Replacements in a minibinder against a Styela clava acetyltransferase-like protein

The target is the ribosomal-protein-serine acetyltransferase-like protein from Styela clava: MDIRVNDLLKLKVLCPAEDATKVFSIVEKNRQHLQIWLPWAKMNSSVEHEKSYLQKCLERYESGCGMEMGIFNRTTNEHGIVNWNFIGMAGFVRIERETIEDSFAEVGYWLDYDHRGQGIATKCCQKLLEFAFTCLNLDKLKIVVHQDNQPSISVADRLKFKLTNEKVTELNPRFHAEPNKLLVFAICKRDWRDAR

Starting binder: MKFDLDKSFEELLKELLKYIDDEEKLEKLLKILYREYEKYKKKYEESDGEDREKFKKNFKLFWKLYIKIIEERMKRE

Structure prediction before any mutation:
Amino acid sequence: MDIRVNDLLKLKVLCPAEDATKVFSIVEKNRQHLQIWLPWAKMNSSVEHEKSYLQKCLERYESGCGMEMGIFNRTTNEHGIVNWNFIGMAGFVRIERETIEDSFAEVGYWLDYDHRGQGIATKCCQKLLEFAFTCLNLDKLKIVVHQDNQPSISVADRLKFKLTNEKVTELNPRFHAEPNKLLVFAICKRDWRDAR
Amino acid sequence: MKFDLDKSFEELLKELLKYIDDEEKLEKLLKILYREYEKYKKKYEESDGEDREKFKKNFKLFWKLYIKIIEERMKRE
């Protein structure tokens, strides 16, 4: 899957064999900042650990249970050569279909430190909302975020997610810690369509 | 629409991509593929018998077809 977000951004499903080294390199560069909110950043210690994780991502994608993608930005050098550079991850860390009418995905993302503050996370998540509701036929999206993670709360707010009273009952310790400090934001298909 | 499940993914995809320029037929096709995916995924989740692997193979096939056609349509936008 290759999803164009705009002229400068795309989302792409990663190939474990081809992409593990570049993903690990960006994680290593960003480990200190990523580990503040993302427990997996403390535990990802090798290219082989990254490859194994990407294999699980691909398995979830092929089963319709997730869609975790690389964020790529376009650069053009002085000779007109275009490069697509890996700068983070965004997508559906899980997709759940309890019934035909009760389906949701959880959105997750992380971004290279040097690409923060440019609206990239918001633009990627906006495209993911569009894809989830128009292509995947999901009823709801969720963002699970630590109450002190203001940048991620701001993304949810800009995308018109609403804070819920839902409690996290099924913790993935790779993505979250301190379950009593987690907020669950949600948006349903109807409210998304009405807000445009 | 009726799918020949004895055909390969590549054979089925080729047949379905003939509709890529017919938006009305393509939308109907995508709805059918998604319904088949959901049907077999539910059968897989409810099954603990010998047909379980067959249901898994089928829902993965329909999901792969569904997603690939969406991808090809998006390239044309």

All structures and binding changes here are computed predictions, not confirmed by measurement.

1. Carrying K60Q, W63H and I67L, the binder is predicted to bind far worse than the starting design, our first incumbent. All three sit in helix 3. Gln60 only grazes the target, as Lys60 does, and Leu67 keeps the contacts of Ile67. His63 hydrogen-bonds to target backbone but lacks the tryptophan's contact with target Leu136, while binder Ile70 and Met74 come away from target Phe131. Lost hydrophobic packing is a plausible cause, though no single replacement can be blamed.

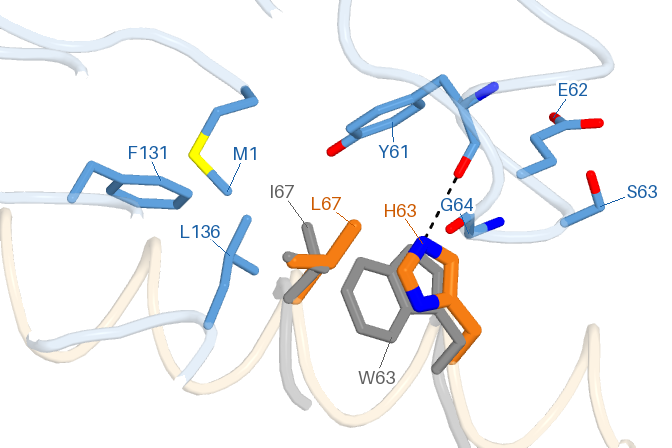
W63H and I67L near target Met1, Tyr61, Gly64 and Leu136, with old side chains gray, new ones orange and target residues blue. In every panel, a dashed line is a polar contact in that particular model; some don't hold up in repeat predictions, and the text doesn't count them.

2. For W63Y, the predicted call is worse binding. Binder Trp63 hydrogen-bonds to the backbone of target Tyr61 and lies against Glu62, Gly64 and Leu136. Tyrosine keeps only the Gly64 contact, suggesting that the smaller ring cannot span the same surface.

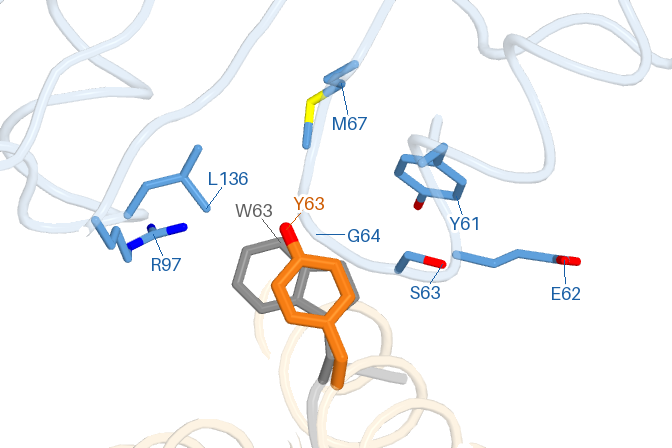
W63Y with target Tyr61, Glu62, Gly64 and Leu136.

3. When E38W, F59N and I70A are applied, binding is expected to weaken. In helix 2, Trp38 settles against target Arg97, Thr99 and Ile100, where the glutamate hardly reached. In helix 3, however, Asn59 gives up the contact with target Ser63, and Ala70 keeps target Cys135 but loses Phe131. Those losses may outweigh the new packing.

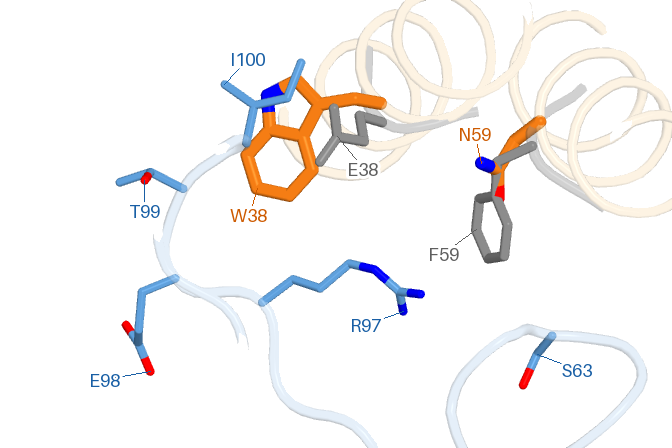
E38W and F59N with target Ser63, Arg97, Thr99 and Ile100.

4. With K41A, the binder is predicted to underperform the incumbent by a wide margin. The mutant has no reliable bound pose. Binder Lys41, in helix 2, only brushes target Ser63 and Cys65, so its contacts don't explain an effect this large.

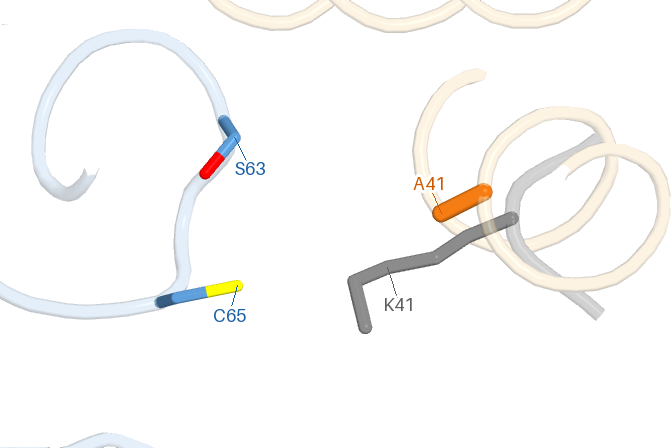
K41A with target Ser63 and Cys65.

5. Carrying E38Q, W63S and I70Y, the binder is severely impaired in predicted binding. Again it cannot be placed on the target with confidence. Serine removes the broad ring at position 63, and tyrosine adds bulk where Ile70 meets target Phe131 and Cys135. Either could hurt, and their effects can't be separated from that of Gln38.

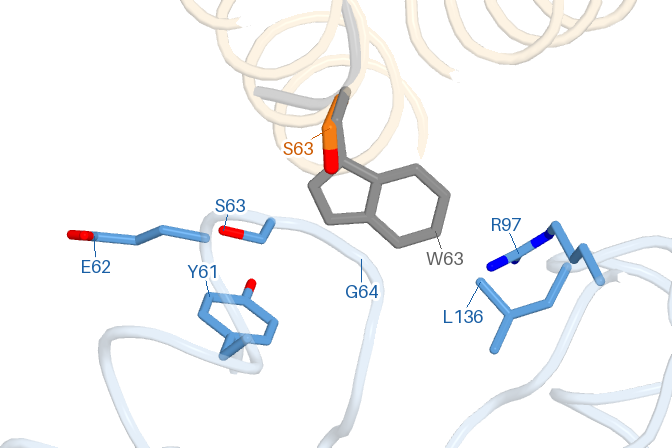
W63S, laid onto the earlier design's pose, with target Tyr61, Glu62, Gly64 and Leu136.

6. For E38L, the predicted call is better binding. Leucine rests against target Arg97 and Ile100, which the glutamate scarcely touches. Arginine has a greasy stem below its charged tip, so together with isoleucine it probably offers a good seat for a nonpolar side chain. Binder Tyr66 also gains a hydrogen bond to target Asn137, although Trp63, Ile67 and Glu71 shed some contacts. This mutant becomes the incumbent.

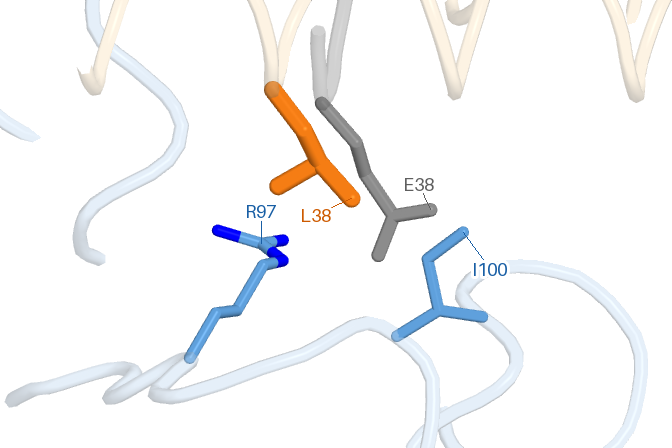
E38L with target Arg97 and Ile100.

7. When F59T is applied, the hold on the target is predicted to weaken. Binder Phe59 covers target Ser63, while threonine hardly reaches it. Binder Lys60, which forms salt bridges to target Glu59 and Glu62 in this incumbent, also loses the bridge to Glu59. Trp63 and Ile67 on the binder pick up some packing, apparently too little to compensate.

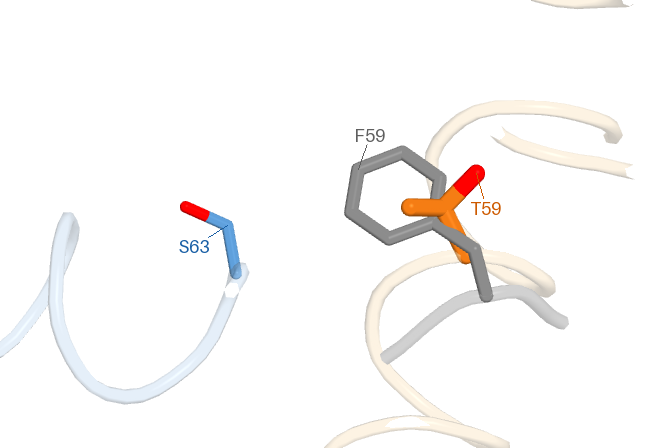
F59T with target Ser63.

8. With K41E, K60H and I67T, the binder underperforms the incumbent in the prediction. Glu41 makes no lasting contact, and His60 trades the lysine's salt bridges for a hydrogen bond to target Ser63. Thr67 still touches target Met1. Removing positive charge beside an acidic patch is a reasonable suspect, but the replacements aren't separated here.

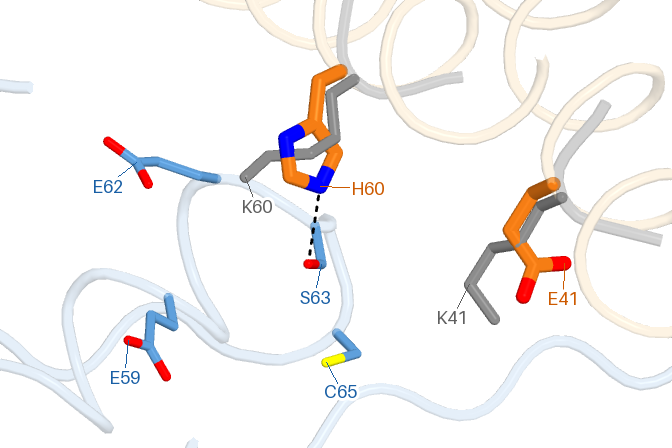
K60H and K41E with target Glu59, Glu62, Ser63 and Cys65.

9. Carrying W63Q, the binder is predicted to be greatly impaired in binding. No dependable pose emerges. In the incumbent, Trp63 bonds to the backbone of target Tyr61 and covers Gly64, Arg97 and Leu136. Glutamine can donate a hydrogen bond too, so the large flat ring is probably what is missed, consistent with tyrosine's milder penalty.

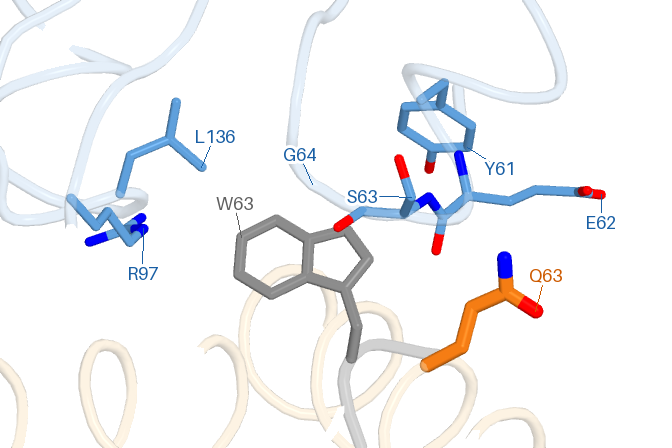
W63Q with target Tyr61, Gly64, Arg97 and Leu136.

10. For I67F, the predicted call is much worse binding. Binder Ile67 touches target Met1, and phenylalanine extends that to Tyr61, Met67, Phe131 and Leu136. Meanwhile binder Lys60 loses its salt bridge to target Glu59 and its packing against Glu62. The ring may be shifting helix 3 to make room. Touching more residues doesn't guarantee a better fit.

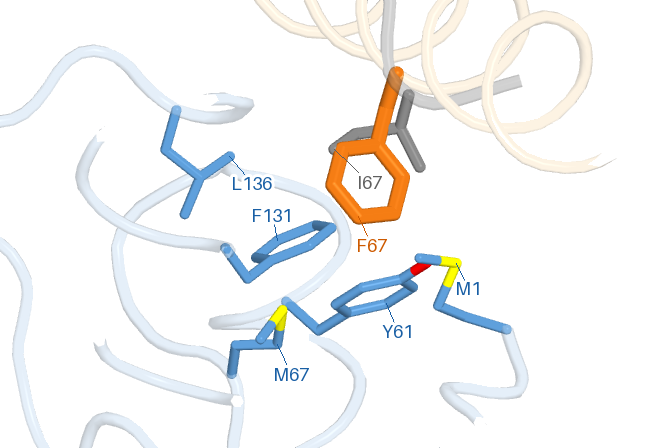
I67F with target Met1, Tyr61, Met67, Phe131 and Leu136.

11. When E71Y is applied, predicted binding stays about the same. Near the end of helix 3, the backbone hydrogen bond moves from target Met1 to Asp2, and the ring lies against both. Binder Trp63 gains packing while Tyr66 and Met74 lose contacts. It looks like an even trade, and the incumbent stays.

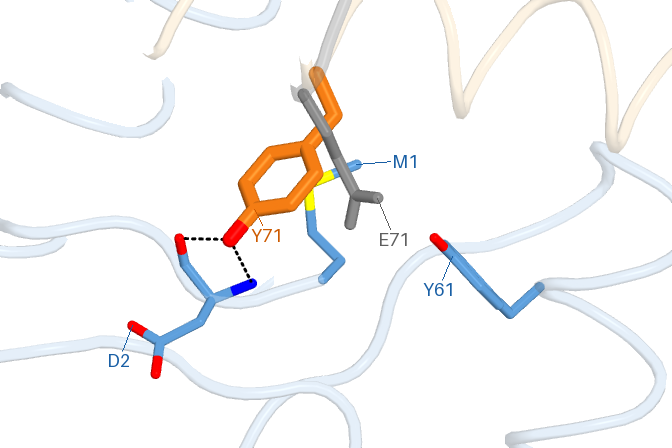
E71Y with target Met1, Asp2 and Tyr61.

12. With K60W, the binder is expected to fall far below the incumbent. The mutant finds no convincing pose. A bulky neutral ring cannot reproduce the lysine's salt bridges to target Glu59 and Glu62, which suggests that this spot suits a flexible, positive side chain.

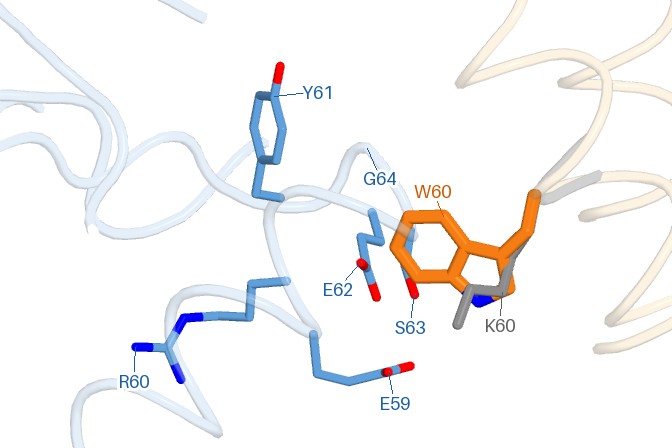
K60W, laid onto the earlier design's pose, with target Glu59, Glu62 and Ser63.

13. Carrying L30K, W63Y and Y66F, the binder is improved in predicted binding. In helix 2, Leu30 has no stable contact, but Lys30 hydrogen-bonds to the backbone of target Thr134 and Cys135, and binder Glu27 gains a bond to target Asn137. Those backbone positions lie near the end of a target helix, where free carbonyls can welcome a positive group. Phe66 exchanges hydrogen bonds to target Cys135 and Asn137 for packing on Leu136, and Tyr63 holds only target Gly64. W63Y alone was unfavorable in the starting design, so the gain may come from its companions or the changed context. All three replacements go into the new incumbent.

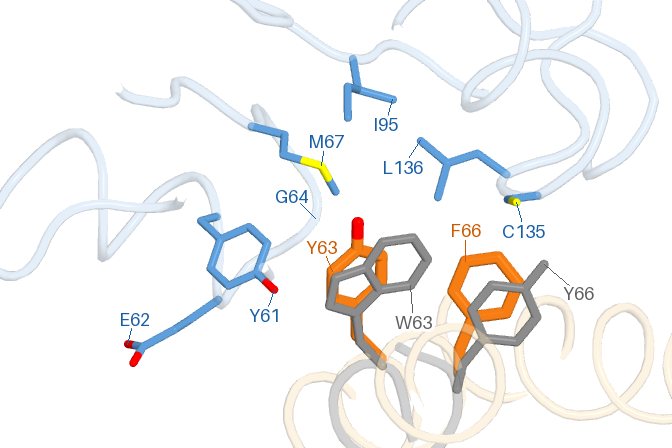
W63Y and Y66F with target Tyr61, Gly64, Cys135 and Leu136.

14. For K30S, the predicted call is worse binding. Serine loses the bonds to the backbone of target Thr134 and Cys135, and the link from binder Glu27 to target Asn137 goes too. This single replacement supports a real role for Lys30, presumably through its reach and charged tip, which both serine and leucine lack.

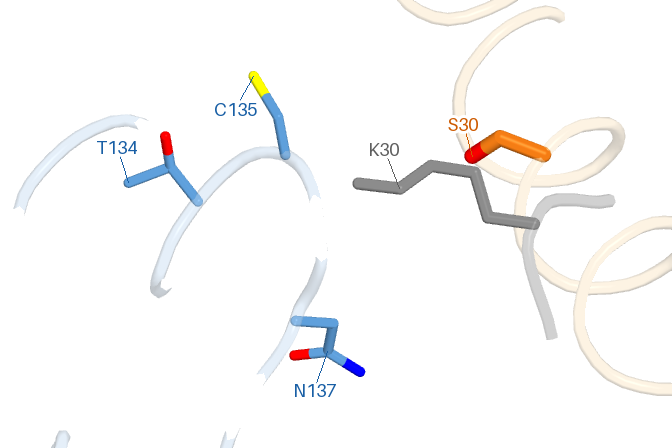
K30S with target Thr134, Cys135 and Asn137.

15. When Y34L is applied, binding should strengthen, according to the model. This helix 2 position gives up a hydrogen bond to target Arg97, but leucine still packs there and adds Ile100. Binder Leu38 regains the Ile100 contact it lost in mutant 13, and Lys30 adds packing on target Cys135 and a bond to Asn137. The smaller side chain may let the helix settle more snugly. This mutant takes over as the incumbent.

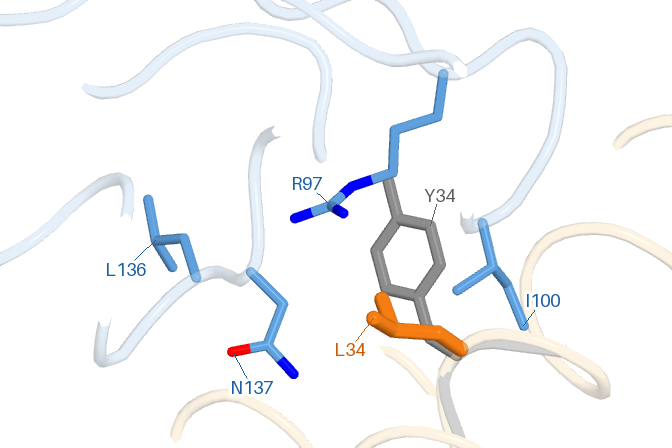
Y34L with target Arg97, Ile100, Leu136 and Asn137.

16. With E71M, the binder is predicted to perform much like the incumbent. Methionine keeps the packing on target Met1 and drops the backbone hydrogen bond, so that bond seems to count for little. Glu71 is retained.

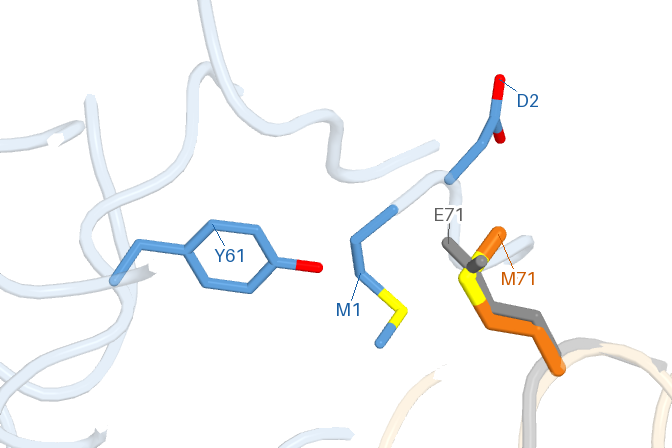
E71M with target Met1, Asp2 and Tyr61.

The best design overall is mutant 15, which carries L30K, Y34L, E38L, W63Y and Y66F. It has a confidently modelled interface and is predicted to bind far better than the starting design.

Final sequence: MKFDLDKSFEELLKELLKYIDDEEKLEKLKKILLREYLKYKKKYEESDGEDREKFKKNFKLFYKLFIKIIEERMKRE

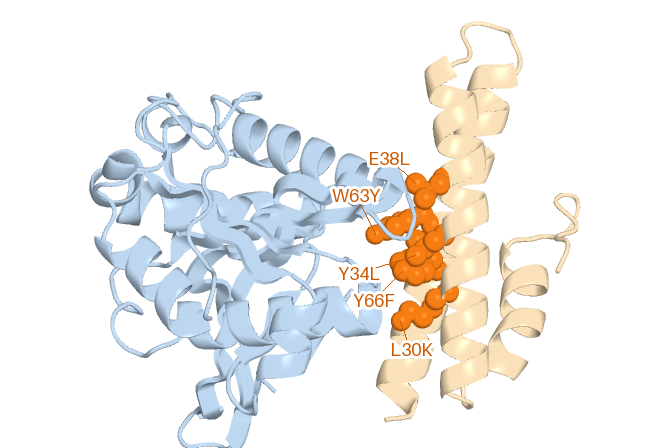
The final complex, with the target pale blue, the binder pale orange and side chains that differ from the start as orange spheres.

So what does this target want? On binder helix 2, the predictions favor leucines at 34 and 38 against target Arg97 and Ile100, and a long, positive side chain at 30 to reach the backbone of target Thr134 and Cys135. They also favor keeping binder Lys41, though the contacts don't show why.

On helix 3, they favor Phe59 over target Ser63, Lys60 facing target Glu59 and Glu62, and a large aromatic at 63 over target Gly64. Tryptophan does better there in the direct comparison, while tyrosine works alongside Lys30 and Phe66. The best design meets the target's hydrophobic Met1, Phe131, Cys135 and Leu136 with Phe66, Ile67, Ile70 and Met74, though the evidence for 66 and 70 comes only from combined replacements and 74 is untested. Binder position 71 accepts glutamate, tyrosine or methionine about equally.

The predictions argue against short side chains at binder positions 30, 41 and 59, a nonaromatic polar residue at 63, and bulky rings at 60 or 67, even when the ring touches more of the target.